Student: The target is a bacterial DUF7689 domain-containing protein: MPARLESLFSNLKQANYKITSEESRWYNCTAFAAGETHRWWWPIGAYWPEQAPRHETIESFILAFRALGYAPCDDGALEVGYEKVAIYADESGVPTHMARQLPSGMWTSKCGSLQDIEHETSEALAGFGPSAYGVVVRFLKRSMQK

The starting minibinder is: SLKSEIRKKYREVYEKNKDDYKKELEELSRYFIDSPILSLLDELDVTEFLKKEATVKSMKELIKKLKEKEKKQ

Computed backbone of the complex, before any changes:
């Protein structure tokens, strides 16, 4: 269903992403960014780390990922020895999506109940169209785990 | 946007009903939190839905209508 993803996300083009899973309702974007594929992560209606308040705010997402060793950083550029995640937000500043950086510098993310994809940039899923995820508002990084 | 307004309605329903309808609300979160299907909201007339206080039942009915629209696509 490559055409469906491209119709939903205006910045996706055949040359800048590939599909890397089947559709799944077992996990969402936040869980996938955390390295899990067996449950949903969200401040309301799902699993959420106890260290973070159950509020749909960027600050809560930062606190949730701090439990995984992540801290805020300035951008999504590939840094040797680090791995990064990106937090997206809509026009009201409410979190909408997360993506995880791969060692290659590409990004991977879960598009809701659809597939995992690998995409060349964090901006591939950004935008304000019907299903777009707004803009990237924060990057977090941690030392790469072996 | 309609997506933002509908997600706000879901949050209100969640806070009001989380003690009594926990499993139903967790199931509904799959649709309202990260929701390609909500791109179809522009194809529904949701005016009366938006005017009323949403309930667990009305949120379920909205998803059913969206799924029906998705099948016709």
């Amino acid at each position: 269903m490559p055409a469906r993803l491209e119709s939903l996300f205006s910045n996706l083009k055949q040359a800048n992403y590939k599909i890397t899973s089947e559709e799944s309702r077992w996990y969402n974007c936040t869980a996938f960014a955390a390295g899990e594929t067996h449950r949903w992560w969200w401040p309301i209606g799902a699993y959420w780390p106890e260290q973070a308040p159950r509020h749909e705010t960027i600050e809560s997402f930062i606190l949730a990922f701090r439990a995984l060793g992540y801290a805020p950083c300035d951008d999504g550029a590939l840094e040797v020895g680090y791995e990064k995640v990106a937090i997206y937000a809509d026009e009201s500043g409410v979190p909408t999506h997360m993506a995880r950086q791969l060692p290659s510098g590409m990004w991977t993310s879960k598009c809701g109940s659809l597939q995992d994809i690998e995409h060349e940039t964090s901006e591939a899923l950004a935008g304000f169209g019907p299903s777009a995820y707004g803009v990237v508002v924060r990057f977090l990084k941690r030392s790469m785990q072996k | 946007s309609l997506k933002s307004e509908i997600r706000k309605k879901y949050r209100e329903v969640y806070e009001k009903n989380k003690d009594d309808y926990k499993k139903e609300l967790e199931e509904l979160s799959r649709y309202f939190i990260d929701s390609p299907i909500l791109s179809l909201l522009d194809e529904l007339d949701v005016t009366e839905f938006l005017k009323k206080e949403a309930t667990v039942k009305s949120m379920k009915e909205l998803i059913k209508k969206l799924k029906e629209k998705e099948k016709k696509q």

Tutor: All structures and binding changes here are computed predictions, not measurements.

Student: Binder Arg30 rests on target Trp40, while Asp34 hydrogen-bonds to target Tyr133 and the Gly112 backbone. Assume R30G+D34N were introduced. Is binding predicted to drop?

Tutor: Yes, it's predicted to drop. The variant has no reliable placement on the target, so contacts can't show which mutation is responsible.

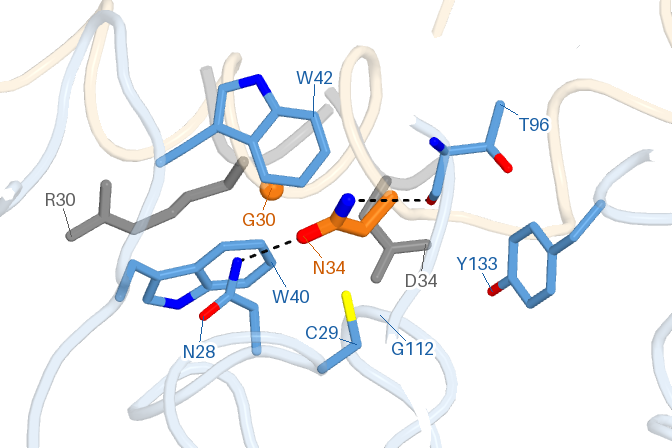
R30G+D34N near target Trp40, Gly112 and Tyr133, with old side chains gray, new ones orange and target residues blue. The close-ups each come from a single predicted structure, whose polar contacts are dashed; only those that persist from model to model count as bonds in the text.

Student: S1G+D34S changes Asp34 again, along with Ser1, which grazes target Glu91. Does this variant outperform the reference, our best design so far?

Tutor: No, it's predicted to underperform, again without a clear binding mode. Both variants remove Asp34's carboxylate, suggesting that it matters.

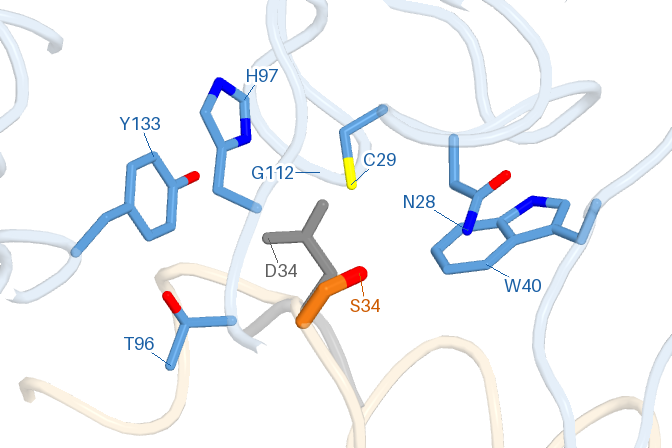
D34S near target Trp40, Gly112 and Tyr133.

Student: What's the likely effect of R30A+I33Y, where the old residues lie against target Trp40 and Trp42, respectively?

Tutor: A large predicted gain, making this the reference. Ala30 still touches target Trp40, and Tyr33 meets target Trp42 while hydrogen-bonding to Glu56. Binder Asp34 trades target Tyr133 for Arg25 and Ser113, and binder Arg7 loses its salt bridge. Tyrosine plausibly suits a site that offers both a ring and a carboxylate.

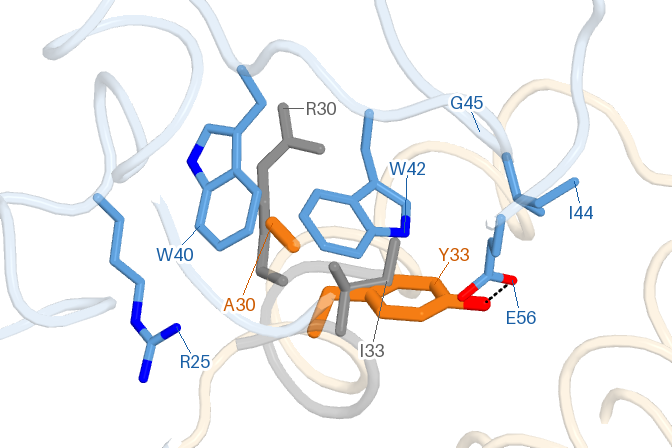
R30A+I33Y near target Trp40, Trp42 and Glu56.

Student: Assume S1E+Y33F were introduced, removing the hydroxyl that bonds to target Glu56 and changing a serine with no steady contact. Is binding predicted to drop?

Tutor: No, it's predicted to stay level, so the reference stands. Glu1 finds no partner, while Phe33 lies against target Trp42, Ile44 and Glu56. The ring seems to matter more than the hydroxyl.

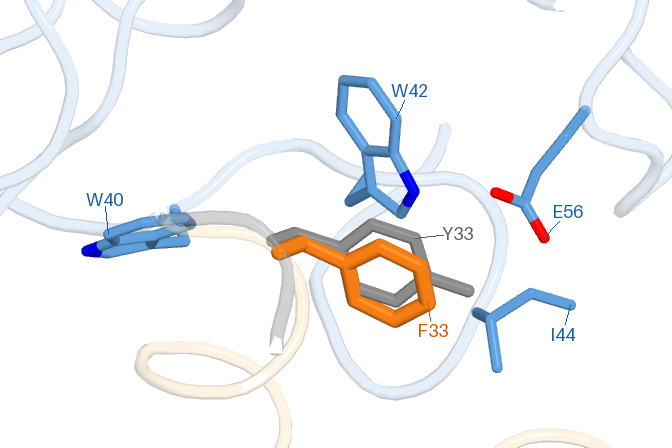
Y33F near target Trp42, Ile44 and Glu56.

Student: Binder Lys3 brushes the target's Pro130 loop, and Pro36 nestles against target Leu8, Cys111, Gly112 and Leu114. Does K3A+P36F outperform the reference?

Tutor: No, it's predicted to underperform. Ala3 has no steady contact, and Phe36 reaches target Arg4 but leaves Cys111 and Gly112. Compact proline may fit better, though either mutation could be responsible.

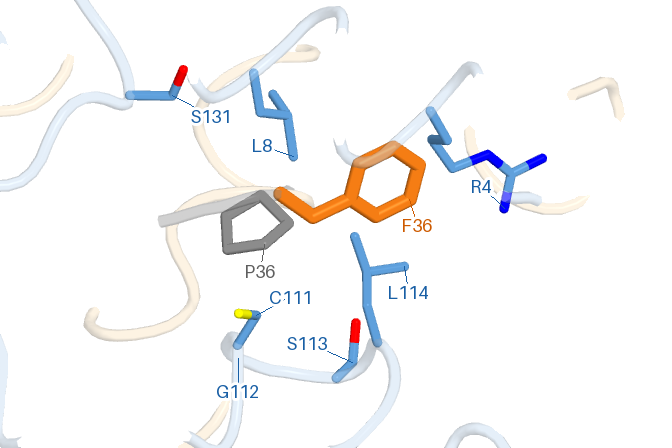
P36F near target Arg4, Leu8 and Leu114.

Student: What's the likely effect of A30R, restoring arginine where alanine touches target Trp40?

Tutor: A predicted gain, and it's carried forward. Arg30 lies on target Trp40, perhaps covering more of the ring, and its backbone hydrogen-bonds to target Arg25. The reference now differs from the start only by I33Y, which credits the earlier gain to tyrosine.

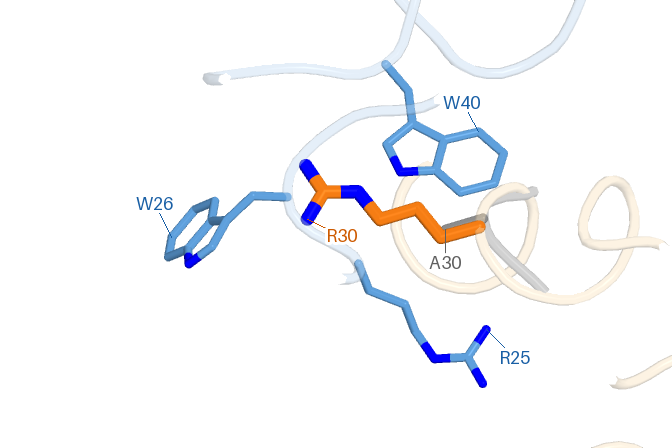
A30R near target Arg25 and Trp40.

Student: Binder Glu26 sits against target Gly45. With E26D, is binding predicted to drop?

Tutor: No, it's predicted to stay level, and Glu26 stays. Asp26 makes the same contact, so the shorter acid apparently suffices.

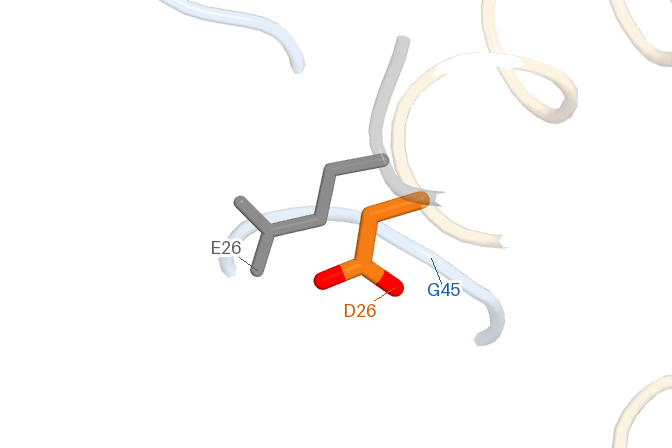
E26D beside target Gly45.

Student: Binder Arg11 forms a salt bridge with target Glu56, and Asp34 with target Arg25. Does R11H+D34W outperform the reference?

Tutor: No, it's predicted to underperform badly, with no dependable bound arrangement. Losing both charges probably hurts, and tryptophan may be too bulky beside the target's Gly112 loop.

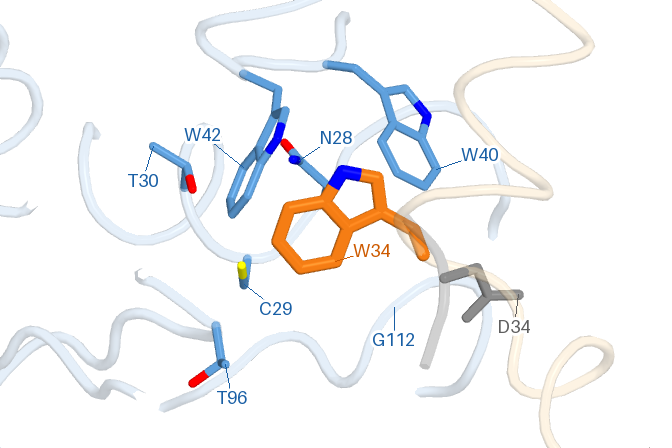
D34W near target Trp40, Trp42 and Gly112.

Student: Binder Glu26 touches target Gly45, and Glu70 pairs with target Arg4 and Arg25. What's the likely effect of E26F+E70R?

Tutor: A predicted loss. Phe26 only skims the surface. Arg70 pairs with target Glu23 but lies near positive Arg4, and binder Asp34 loses its salt bridge. Charge repulsion may contribute.

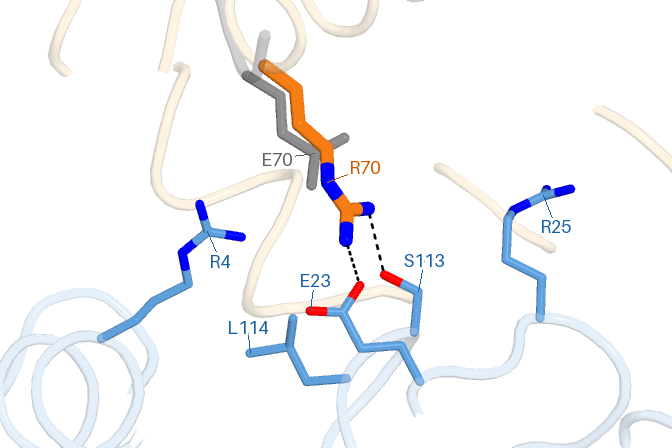
E70R near target Arg4, Glu23 and Arg25.

Student: Binder Tyr31 leans on target Arg25, and Ser35's backbone bonds to target Ser131. Assume Y31F+S35N were introduced. Is binding predicted to drop?

Tutor: No, it's predicted to hold level, and neither is kept. Phe31 retains the contact, and Asn35 bonds to the target backbone at Ser131 and Ala132. Hydrogen bonds lost from binder Ser29 and Arg30 may offset that.

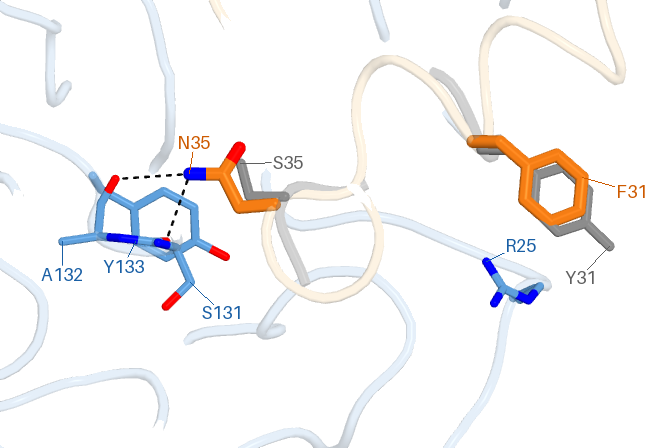
Y31F+S35N near target Arg25, Ser131 and Ala132.

Student: Y31W+S39K changes that same tyrosine and a serine touching target Pro130. Does it outperform the reference?

Tutor: No, it's predicted to underperform. Trp31 still meets target Arg25, while Lys39 moves to target Leu8. A charge beside leucine may be unfavorable, but the contacts don't settle the cause.

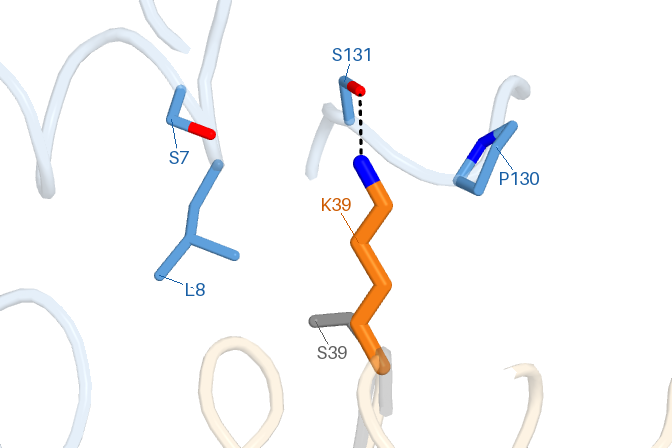
S39K near target Leu8 and Pro130.

Student: What's the likely effect of E26D+D42E? Binder Glu26 touches target Gly45, while Asp42 has no steady partner.

Tutor: A predicted gain, and both are carried forward. Asp26 keeps its contact, Glu42 reaches target Pro130, and binder Ser1 and Lys3 gain hydrogen bonds to target Glu91 and Ala132. Since E26D alone is neutral, Glu42's longer reach probably makes the difference.

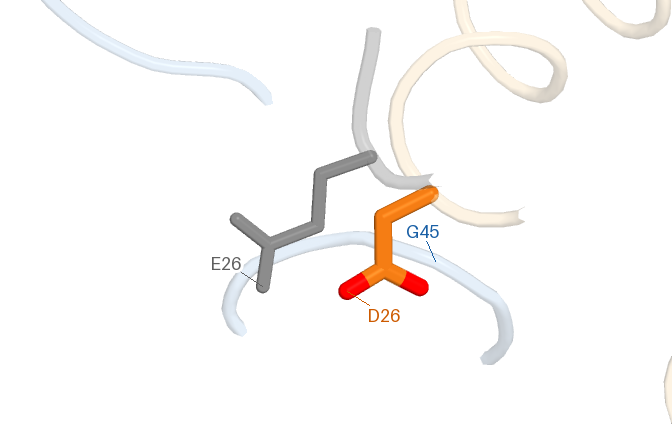
E26D next to target Gly45.

Student: Binder Ser1 now bonds to target Glu91, and Lys3 to the target backbone at Pro130 and Ala132. With S1Y+K3S, is binding predicted to drop?

Tutor: Yes, it's predicted to drop. Tyr1 shifts to target Gly129 and Pro130, and Ser3 keeps only the Pro130 bond. Serine is probably too short to bridge that loop as lysine does.

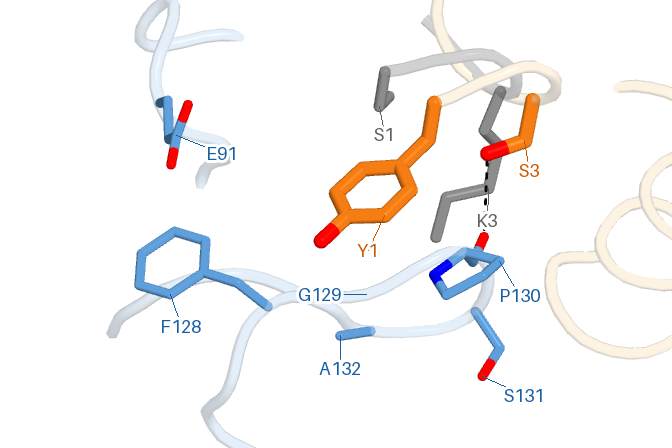
S1Y+K3S near target Glu91, Pro130 and Ala132.

Student: K3R+Y14D changes that lysine and a tyrosine lying on target Ile44 and Gly45. Does it outperform the reference?

Tutor: No, it's predicted to fall far short, and its placement is uncertain. Swapping a ring for a charge beside hydrophobic Ile44 is a plausible cause, though K3R may contribute.

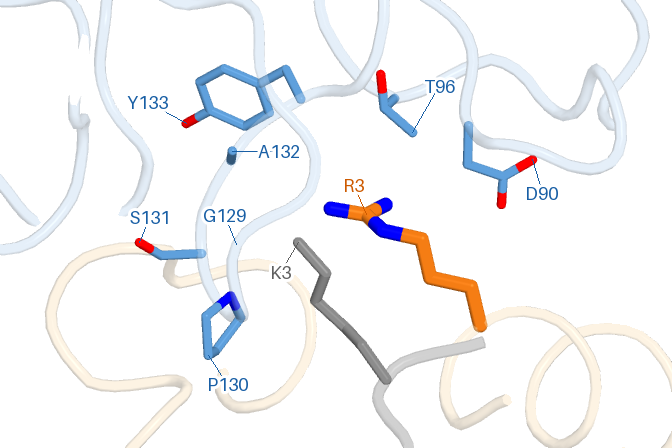
K3R overlaid on the reference pose, near target Pro130, Ala132 and Tyr133.

Student: Binder Asp26 touches target Gly45, and Asp34 engages target Arg25, Gly112 and Ser113. What's the likely effect of D26I+D34S?

Tutor: A large predicted loss. Both new residues make only glancing contact, and position 34 loses its salt bridge and hydrogen bonds. Every replacement of Asp34 fits a need for that acid, although each comes with a second mutation.

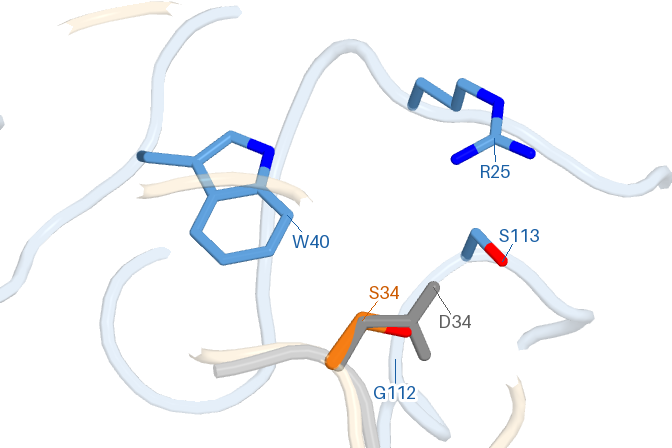
D34S near target Arg25, Gly112 and Ser113.

Student: Binder Tyr10 grazes target Ile44, and Ser35 sits against target Ser131 and Tyr133. Assume Y10E+S35H were introduced. Is binding predicted to drop?

Tutor: Yes, it's predicted to drop sharply, leaving no trustworthy contacts to interpret. Histidine might crowd a site that accepts serine or asparagine, or losing Tyr10 might unsettle the binder's fold.

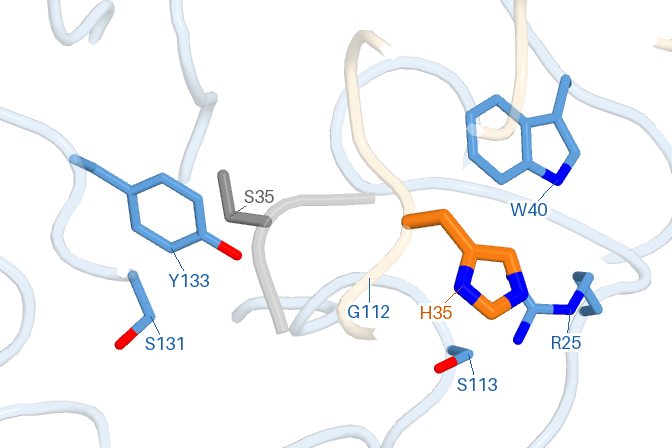
S35H overlaid on the reference pose, near target Ser131 and Tyr133.

Student: Binder Arg30 contacts target Arg25, Trp40 and Gly45, while Tyr31 leans on that same Arg25. Does R30F+Y31E outperform the reference?

Tutor: No, it's predicted to underperform by a wide margin, even though Glu31 forms a salt bridge with target Arg25. Phe30 keeps only target Trp40, and binder Ser29 loses target Gly45. One new charge pair apparently can't replace the lost hydrogen bonds and tyrosine ring.

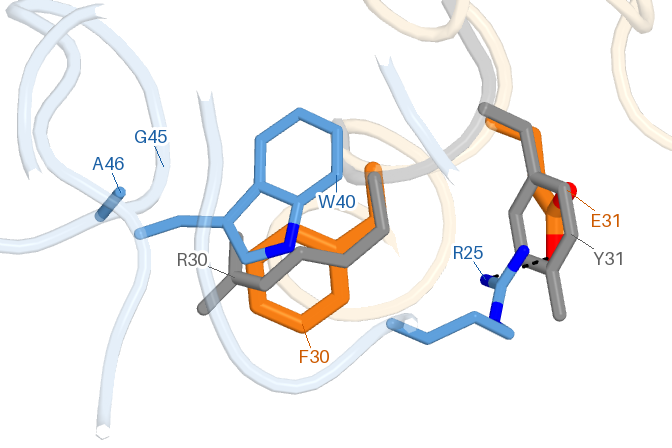
R30F+Y31E near target Arg25, Trp40 and Gly45.

Student: Binder Ser4 hydrogen-bonds to target Asp90. What's the likely effect of S4E?

Tutor: A large predicted loss from this mutation alone. Glu4 bonds to target Ser92 but brings its negative charge close to Asp90, and binder Ser1 loses target Glu91. The acidic loop probably repels it.

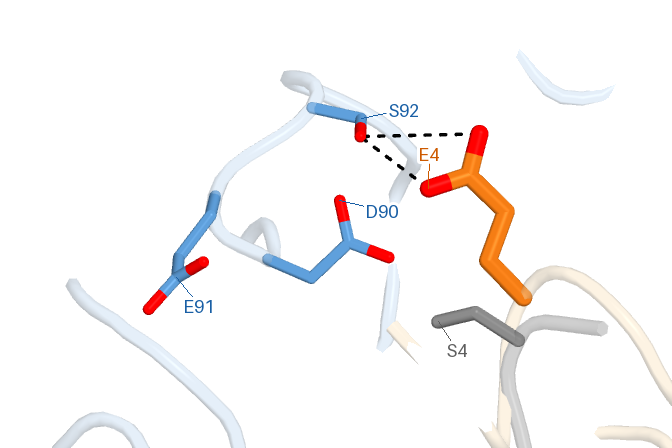
S4E near target Asp90, Glu91 and Ser92.

Student: Binder Lys60 has no steady target contact, and Glu70 now pairs with target Arg25. Assume K60R+E70N were introduced. Is binding predicted to drop?

Tutor: No, it's predicted to rise, and both are kept. Arg60 stays off the interface, while Asn70 gives up the salt bridge and hydrogen-bonds to target Arg4, which binder Gln73 now touches too. That points toward E70N, though no variant isolates it.

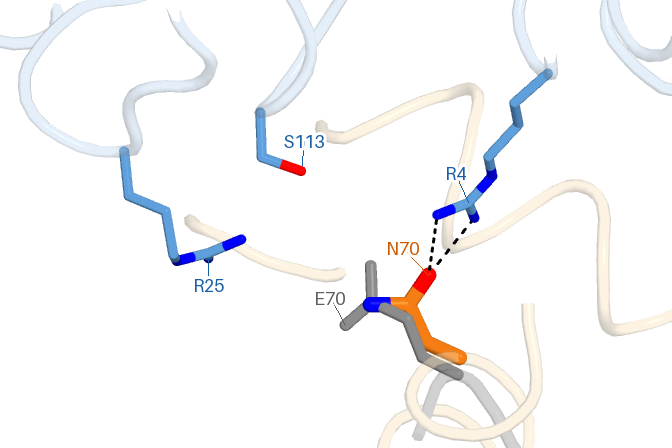
E70N near target Arg4, Arg25 and Ser113.

Student: Which design is best overall?

Tutor: That one, carrying E26D+I33Y+D42E+K60R+E70N. It has a confidently modelled interface and is predicted to bind far better than the start: SLKSEIRKKYREVYEKNKDDYKKELDELSRYFYDSPILSLLEELDVTEFLKKEATVKSMRELIKKLKEKNKKQ

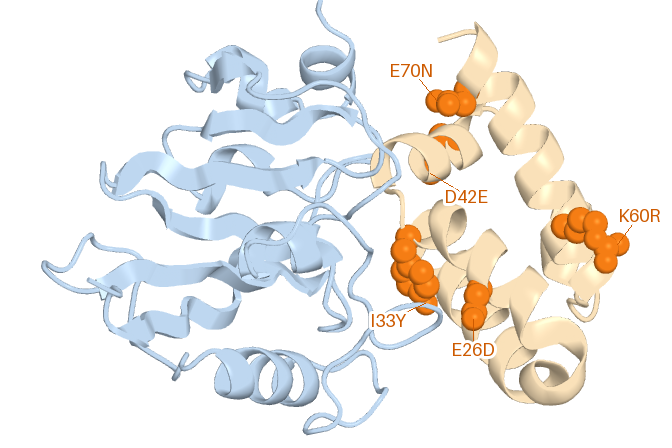
The final complex, with the target pale blue, the binder pale orange and mutated side chains as orange spheres.

Student: What does this target want from a binder?

Tutor: The predictions favor an aromatic ring at binder position 33 against target Trp42, and arginine at 30 over target Trp40. Paired mutations also support Asp34 between target Arg25 and Ser113, compact Pro36 against target Leu8 and Leu114, and tyrosine or phenylalanine at 31 beside target Arg25.

Around that core, they favor Tyr14 on target Ile44, Arg11 paired with target Glu56, the long side chains of Lys3 and Glu42 reaching the target's Pro130 loop, and small polar residues at binder positions 4, 35 and probably 70.

The clearest thing to avoid is an acid at position 4, facing target Asp90. With less certainty about each mutation's share, the predictions also disfavor replacing Asp34, adding bulk at 35 or 36, putting a positive charge at 39 or 70, and exchanging the tyrosines at 10, 14 or 31 for acids.